# Swaps in a minibinder against a glycosyl transferase domain

The surface that this binder covers belongs to a glycosyl transferase family 1 domain-containing protein from Acidithiobacillus caldus. It comprises β-strands lined with hydrophobic side chains and the helices and loops around them. The 68-residue minibinder lays its first strand between the target's strands and rests its first and third helices against a helical face. All structures and binding effects here are computed predictions, not experimental measurements.

Target: MPQKNRAGVIEFFRTITALPRFRNFNLVFCGQKLSDNLAEQVRVCGLSRVVCDLGFVSDAELSYLYFNAEFLIFPSLMEGFGWPIIEAQSLGCLVVTSDIKPMNEVSGRGAILINPYNMSASAHTVADQYTRRDEIIELGYANSRKYMPEQMIDAVIEVYEEITFGQQKTTND

Starting binder: KEILYLDGPSGIQGVFDEIMEIIESYFSGKISVDELEEKLEELEKKQESEFQKRLVRAAIAWARKLKQ

Backbone model:
Amino acid sequence: MPQKNRAGVIEFFRTITALPRFRNFNLVFCGQKLSDNLAEQVRVCGLSRVVCDLGFVSDAELSYLYFNAEFLIFPSLMEGFGWPIIEAQSLGCLVVTSDIKPMNEVSGRGAILINPYNMSASAHTVADQYTRRDEIIELGYANSRKYMPEQMIDAVIEVYEEITFGQQKTTND
Amino acid sequence: KEILYLDGPSGIQGVFDEIMEIIESYFSGKISVDELEEKLEELEKKQESEFQKRLVRAAIAWARKLKQ
Repeated sequence: MPQKNRAGVIEFFRTITALPRFRNFNLVFCGQKLSDNLAEQVRVCGLSRVVCDLGFVSDAELSYLYFNAEFLIFPSLMEGFGWPIIEAQSLGCLVVTSDIKPMNEVSGRGAILINPYNMSASAHTVADQYTRRDEIIELGYANSRKYMPEQMIDAVIEVYEEITFGQQKTTND
Repeated sequence: KEILYLDGPSGIQGVFDEIMEIIESYFSGKISVDELEEKLEELEKKQESEFQKRLVRAAIAWARKLKQ
């Protein structure tokens, strides 16, 4: 889906690794495998040795990747919520994400916000802000604590109770 | 040094989906309240993230109240 901006991530990577500080970075894709067209783009751009496509990984592997990554790049054009933002922040992974809703609200002050429609410029935005990496990570950790898991589960349970047993406590609880 | 991109269920979304499946099985009568608690406890043990553990713990707390 173009909503996830996978082609833009490749453009971002090409641009940012042209900068000396980022020259030796690798790009790791997780989840949905690259399409044939995007895999060809990686090859044509000469990036095959530095772009790794892992496919779907376990929860433990994903936590390891967040913990060890220099940052998450999450430049979506459309999201319902953007859970990877919170997940990364909670594990101390720097988040780079779209300066559009909901990403720019969900991330709070704990992310580098970029323009997903201009990923070359966005690479420079990240480079300019990278000296604040540790500060932004700490703000992200704090932001992730605002998303209360207990309230999320309570809301789901209330829906199922309402469907099964009828309306008893839909307000004022 | 690695830049990570994710296009797929996050770990949070994944565990949330598993919790919802277990809870639905209980409400549909497919599992007992004891099985509900047991499955949720097994799920918590598999989580490495504190946020994900807290999601499952909230469901466990609810299941335990049902048994009281």

Each mutant carries one or more swaps in the binder and is compared with the baseline, the best design up to that point.

## p.Ser49Asn + p.Ala59Gln

Binder Ser49 sits in a loop without lasting target contact, and Ala59, in the third helix, grazes target Ile153. With these swaps, the binder's predicted hold loosens, and the baseline stays. The mutant has no reliable modelled position. Glutamine may crowd the helix contact, but neither swap is isolated.

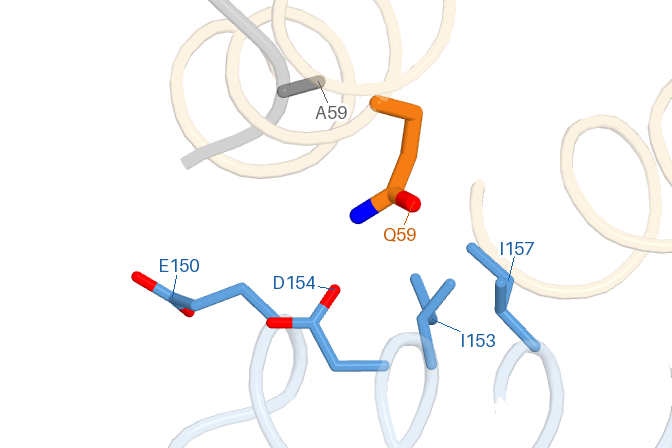
The p.Ala59Gln swap (old side chain gray, new orange) with target Glu150, Ile153, Asp154 and Ile157 (blue). Only one of the repeated predictions is pictured each time, with dashes for its possible hydrogen bonds; the text follows the consensus of the predictions, so the two can differ.

## p.Tyr5Trp + p.Gly8Leu + p.Phe51Leu

On the binder's strand, Tyr5 lies against target Arg6, Val9, Phe29, Ile73 and Pro75 and hydrogen-bonds to the backbone of target Lys4. Loop residue Gly8 brushes target Phe56, while third-helix Phe51 meets target Ile86, Tyr147 and Pro149. The mutant is predicted to bind less avidly and is discarded. Its placement is too uncertain to reveal the cause.

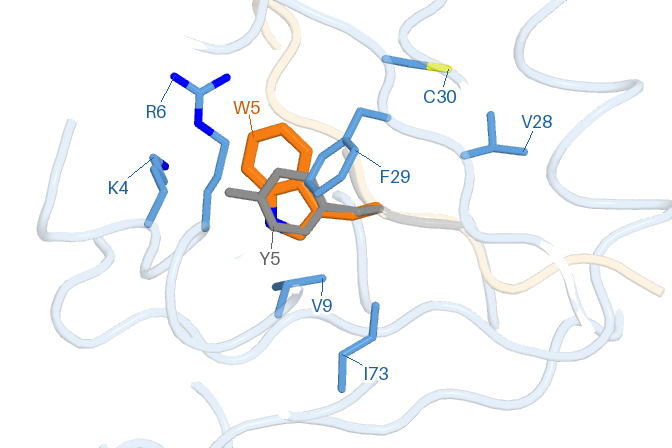
The p.Tyr5Trp swap with target Arg6, Val9, Phe29 and Ile73.

## p.Leu55Met

Binder Leu55, in the third helix, rests on target Pro149, Met152 and Ile153. Modelled in complex, this variant is seemingly a stronger binder and becomes the baseline. Methionine keeps target Pro149 and Ile153 but leaves Met152, and binder Arg54 now packs against target Glu150. An unbranched, flexible chain may let the helix settle more comfortably.

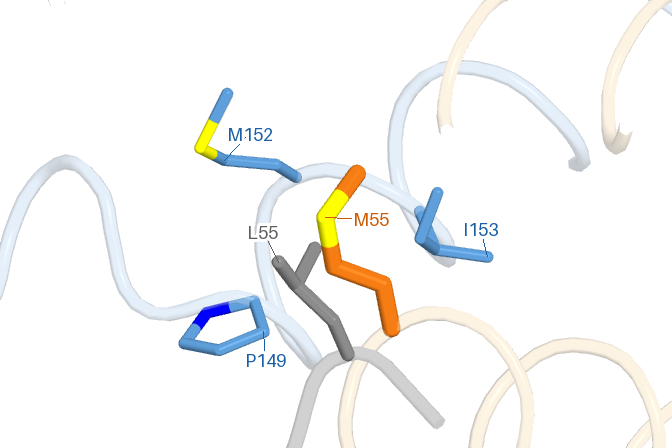
The p.Leu55Met swap with target Pro149, Met152 and Ile153.

## p.Glu2His + p.Phe51Tyr

Binder Glu2 touches target Val28 and pairs with the backbone of target Glu70; binder Phe51 now rests on target Pro149. The predicted hold tightens, and both swaps are carried forward. Histidine additionally reaches target Asn26, Leu65, Asn68 and Ala69, hydrogen-bonding to the Leu65 backbone. Tyrosine adds a hydrogen bond to the backbone of target Tyr147. Either better-anchored side chain could account for the gain.

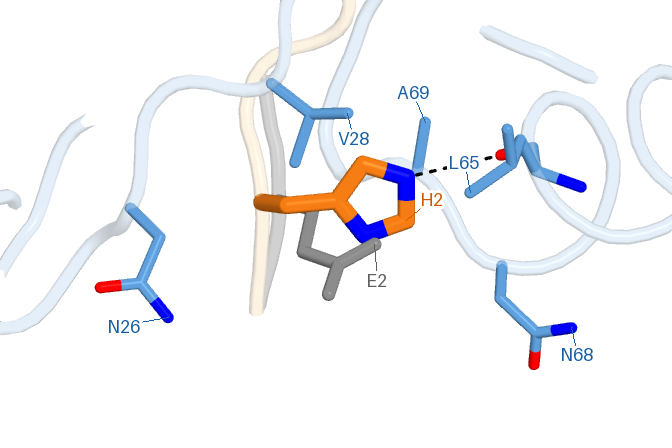
The p.Glu2His swap with target Asn26, Val28, Leu65, Asn68 and Ala69.

## p.Tyr5Met + p.Tyr51Trp

Binder Tyr5 and Tyr51 hydrogen-bond to the target backbone, at Lys4 and Tyr147 respectively. This mutant is expected to bind less avidly, so the baseline stands. Methionine retains most of the packing but loses target Pro75, and tryptophan lies against target Met148 and Pro149. Both tyrosine hydrogen bonds disappear, a plausible cost that cannot be divided between the swaps.

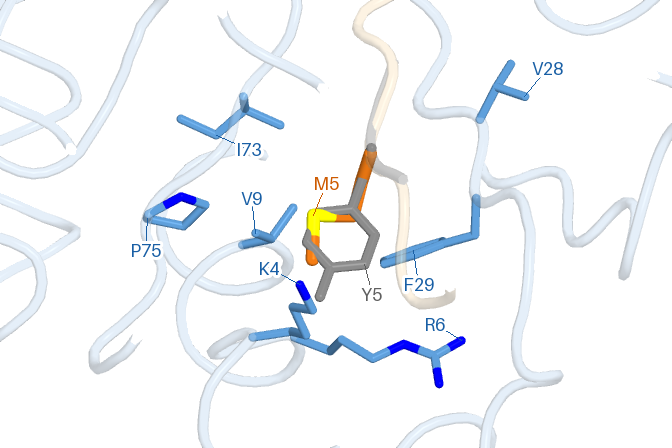
The p.Tyr5Met swap with target Lys4, Arg6, Val9, Phe29, Ile73 and Pro75.

## p.Leu6Ile + p.Arg54Val + p.Trp62Tyr

The binder's strand residue Leu6 contacts target Cys30, Leu62 and Pro84. In its third helix, Arg54 forms a salt bridge with target Glu150, and Trp62 engages target Ile157 and Glu161. The modelled variant is a far weaker binder and is dropped. Isoleucine trades target Cys30 and Pro84 for Tyr66 and Leu72, valine cannot form the salt bridge, and tyrosine preserves the tryptophan's partners. The first two swaps are therefore the likelier causes.

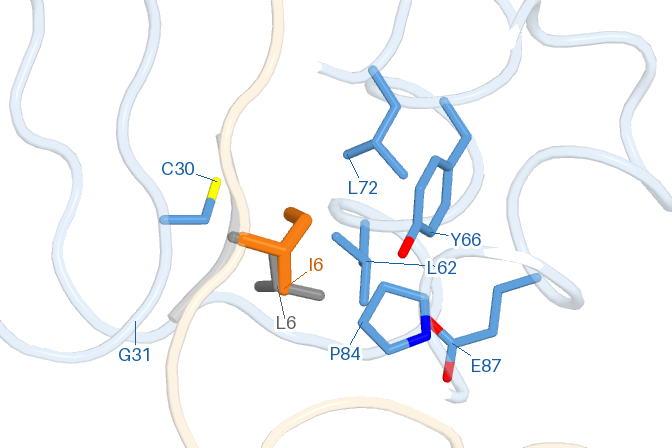
The p.Leu6Ile swap with target Cys30, Leu62, Tyr66, Leu72 and Pro84.

## p.Asp7Gly

Binder Asp7 ends the strand, touching target Lys4 and forming a salt bridge with target Arg6. With glycine, the computed hold loosens, and the baseline is unchanged. Backbone pairing with target Cys30 and Gln32 survives, and a backbone hydrogen bond to target Arg6 appears. In this setting, that apparently fails to replace the charge pair.

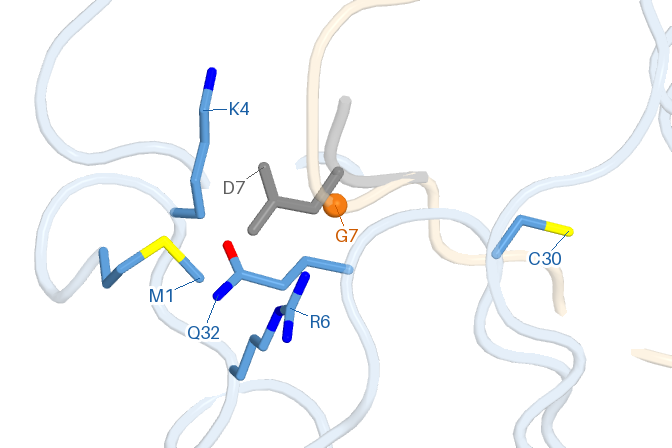
The p.Asp7Gly swap with target Lys4, Arg6, Cys30 and Gln32.

## p.Lys1Tyr + p.Gly11Glu

Binder Lys1 touches target Phe25 and forms a salt bridge with target Glu70, while loop residue Gly11 skims target Asp59, Leu62 and Glu87. Predicted binding is much less avid, and the mutant is rejected. No dependable complex emerges. Removing a positive charge and adding a negative one, each beside target acids, may be responsible.

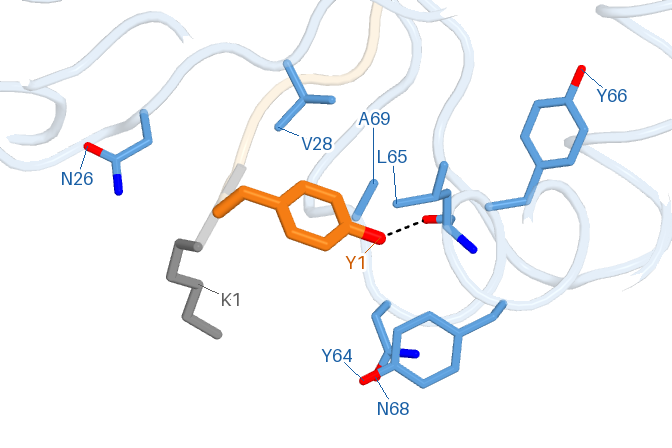
The p.Lys1Tyr swap with target Asn26, Val28, Leu65 and Asn68.

## p.Ser10Thr

Binder Ser10, in the loop after the strand, hydrogen-bonds to target Glu87. The modelled variant appears to be a stronger binder and becomes the baseline. Threonine gives up that bond and only grazes target Phe56, Val57 and Leu62, while binder Leu6 shifts from target Pro84 to Tyr66. These contacts do not readily explain the gain.

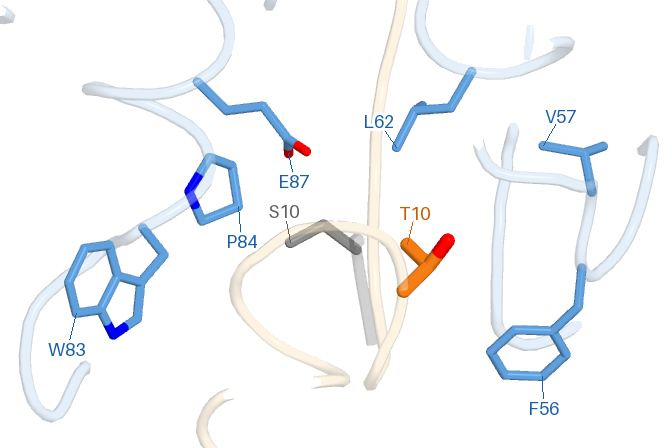
The p.Ser10Thr swap with target Phe56, Val57, Leu62 and Glu87.

## p.Tyr5Phe + p.Asp7Ala

Binder Tyr5 hydrogen-bonds to the backbone of target Lys4, and binder Asp7 pairs with the charge of target Arg6. The predicted hold loosens greatly, and neither swap is kept. Ring packing and strand pairing persist, but both polar links vanish, as does a hydrogen bond from binder Glu24 to target Tyr160. Their combined loss may explain the decline.

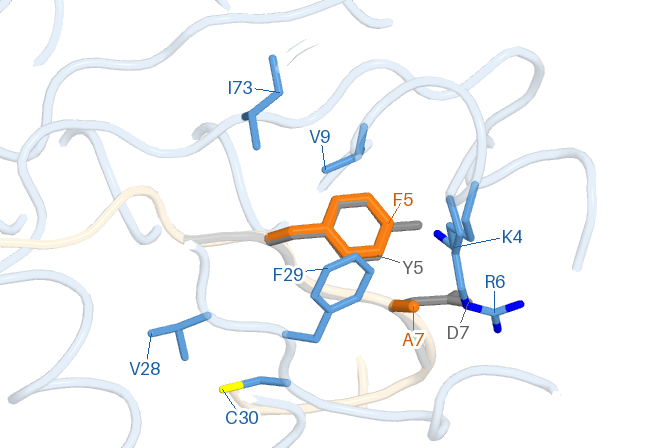
The p.Tyr5Phe and p.Asp7Ala swaps with target Lys4, Arg6, Val9, Phe29 and Ile73.

## p.Phe16Val + p.Met55Ser

From separate binder helices, Phe16 and Met55 converge on target Trp83 and Ile153, also touching target Val156 and Pro149 respectively. The mutant is expected to bind far less avidly and is set aside. It cannot be placed with confidence. Shrinking both side chains probably hollows out the hydrophobic centre of this contact.

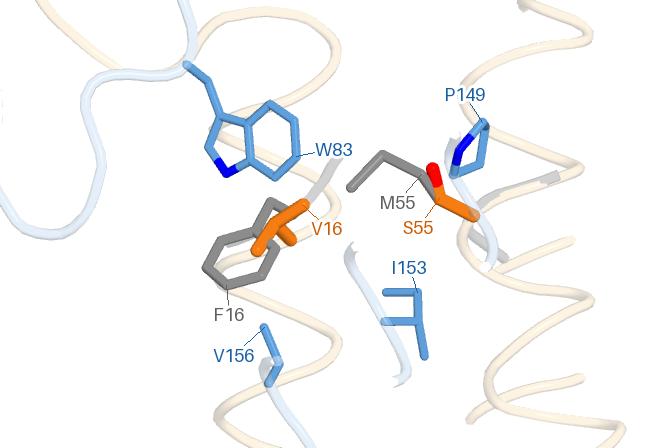
The p.Phe16Val and p.Met55Ser swaps with target Trp83, Pro149, Ile153 and Val156.

## p.Tyr5Ala + p.Ile23Tyr + p.Gln52His

Binder Tyr5 fills the space between target Arg6, Phe29 and Ile73. First-helix Ile23 meets target Ile157 and Tyr160, and third-helix Gln52 hydrogen-bonds to target Asp59. The modelled variant is a much weaker binder, leaving the baseline in place. Alanine packs only against target Phe29, the new tyrosine loses target Tyr160, and histidine keeps the hydrogen bond. Lost packing is the likely cause, though no swap is isolated.

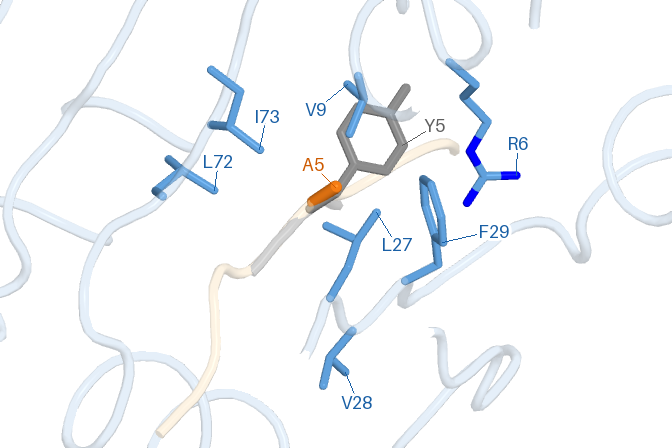
The p.Tyr5Ala swap with target Arg6, Val9, Phe29 and Ile73.

## p.Tyr5Glu

Here binder Tyr5, with its broad packing and hydrogen bond to target Lys4, is changed alone. The predicted hold is essentially unchanged, and tyrosine stays. Glutamate loses target Lys4 and Pro75 but still lies along target Val9, Phe29 and Ile73 and forms a salt bridge with target Arg6. A ring thus seems dispensable when a replacement offers both reach and a polar link.

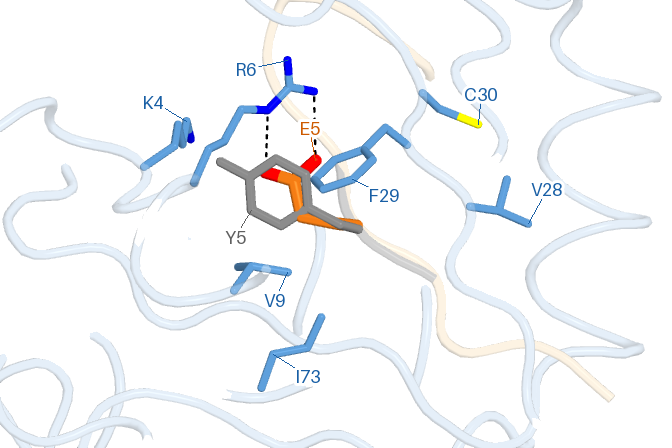
The p.Tyr5Glu swap with target Lys4, Arg6, Val9, Phe29 and Ile73.

## p.His2Met + p.Asp7Gly + p.Glu48Leu

Binder His2 hydrogen-bonds to the backbone of target Leu65, Asp7 forms a salt bridge with target Arg6, and loop residue Glu48 lies near the like-charged target Asp59. The mutant is predicted to bind more avidly, and all three swaps enter the baseline. Methionine packs against target Val28, Leu65, Asn68 and Ala69 without the hydrogen bond, glycine keeps only strand pairing, and leucine makes no lasting contact. Since p.Asp7Gly alone was unfavorable earlier, methionine packing or relief of charge repulsion may outweigh its cost.

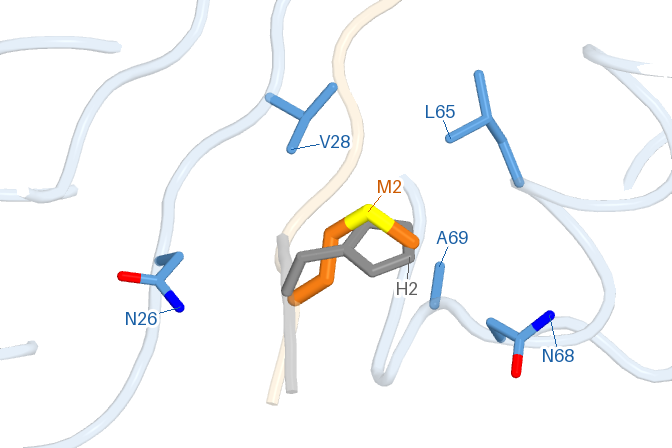
The p.His2Met swap with target Asn26, Val28, Leu65, Asn68 and Ala69.

## p.Lys1Arg + p.Tyr5Gly + p.Gly11Arg

Binder Lys1 touches target Phe25 and Glu70, Tyr5 spans target Arg6, Phe29 and Ile73, and Gly11 lies near target Asp59. The modelled variant is a far weaker binder and is discarded. Binder Arg1 loses target Glu70, Gly5 retains only backbone pairing, and binder Leu6 changes partners. A new salt bridge from binder Arg11 to target Asp59 does not compensate, perhaps because the emptied site unsettles the strand.

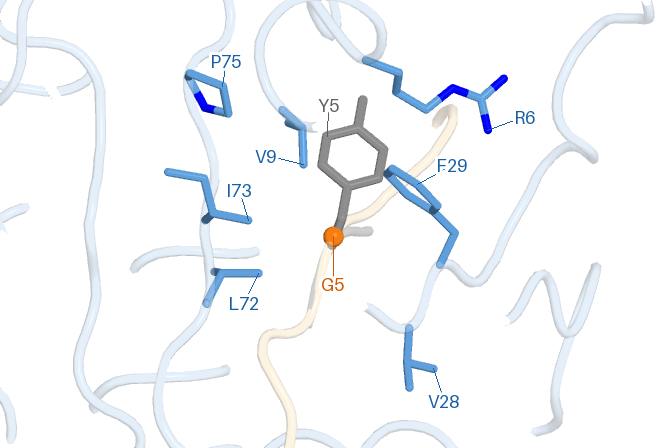
The p.Tyr5Gly swap with target Arg6, Val9, Phe29, Ile73 and Pro75.

## p.Trp62Tyr

Binder Trp62 rests on target Ile157 and hydrogen-bonds to target Glu161. The computed hold is about the same, so tryptophan remains. Tyrosine reproduces both interactions, suggesting that either aromatic hydrogen-bond donor serves. This also points to the other swaps in the earlier mutant that contained it.

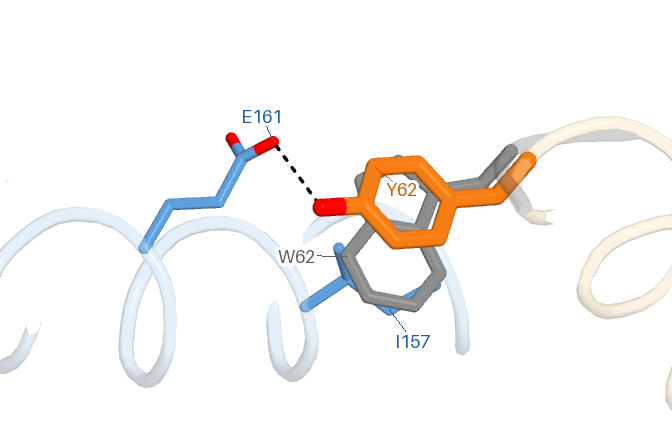
The p.Trp62Tyr swap with target Ile157 and Glu161.

## p.Ala58Ser

Binder Ala58, in the third helix, sits against target Glu150 and Ile153. The mutant is expected to bind much as before, and alanine is retained. Serine keeps the same neighbors, and its hydroxyl finds no target partner, which probably explains the indifference.

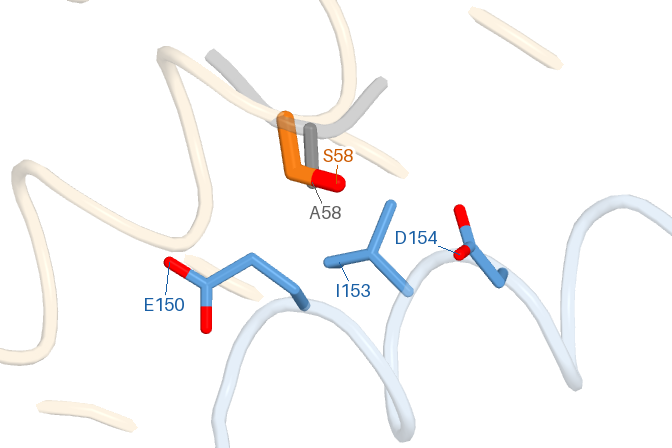
The p.Ala58Ser swap with target Glu150, Ile153 and Asp154.

## The resulting design

The best design is p.Glu2Met + p.Asp7Gly + p.Ser10Thr + p.Glu48Leu + p.Phe51Tyr + p.Leu55Met. It is predicted to bind far better than the starting binder, with a confidently modelled interface.

Final binder: KMILYLGGPTGIQGVFDEIMEIIESYFSGKISVDELEEKLEELEKKQLSEYQKRMVRAAIAWARKLKQ

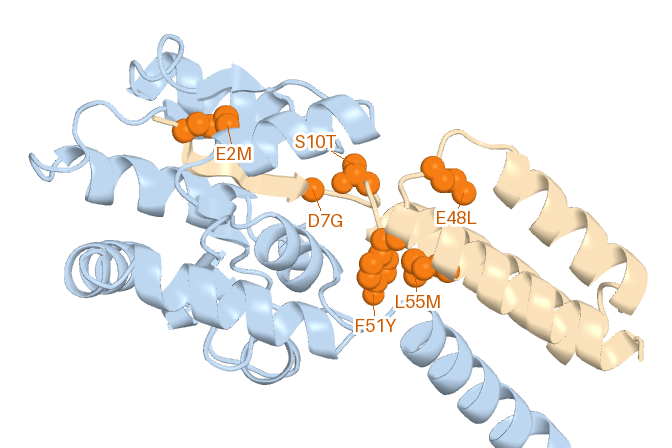
The final complex, with the target pale blue, the binder pale orange and side chains that differ from the start as orange spheres.

## What this target asks of a binder

The predictions favor a binder strand that pairs with the target backbone along Asn26 to Gln32 and Glu70 to Ile73, with hydrophobic binder Ile3, Leu4 and Leu6 packed alongside. Binder position 2 appears to suit methionine or histidine, which reach target Leu65 and Ala69. Position 5 favors a long side chain with a polar link, tyrosine or glutamate, although the other replacements were tested only in combination. Threonine is preferred to serine at position 10.

On the helical face, the predictions favor bulky hydrophobic residues at binder positions 16 and 55, covering target Trp83 and Ile153, with methionine ahead of leucine at 55. Binder Tyr51 and Arg54 supply polar links to target Tyr147 and Glu150. Position 58 accepts alanine or serine, and position 62 tryptophan or tyrosine.

The changes to avoid, judging mostly from combined swaps, are shrinking binder positions 5, 16 or 55, removing the salt bridge at 54, and placing acids near target Asp59 and Glu87. Giving up binder Asp7 is predicted to be costly alone, and is favored only alongside the swaps at positions 2 and 48.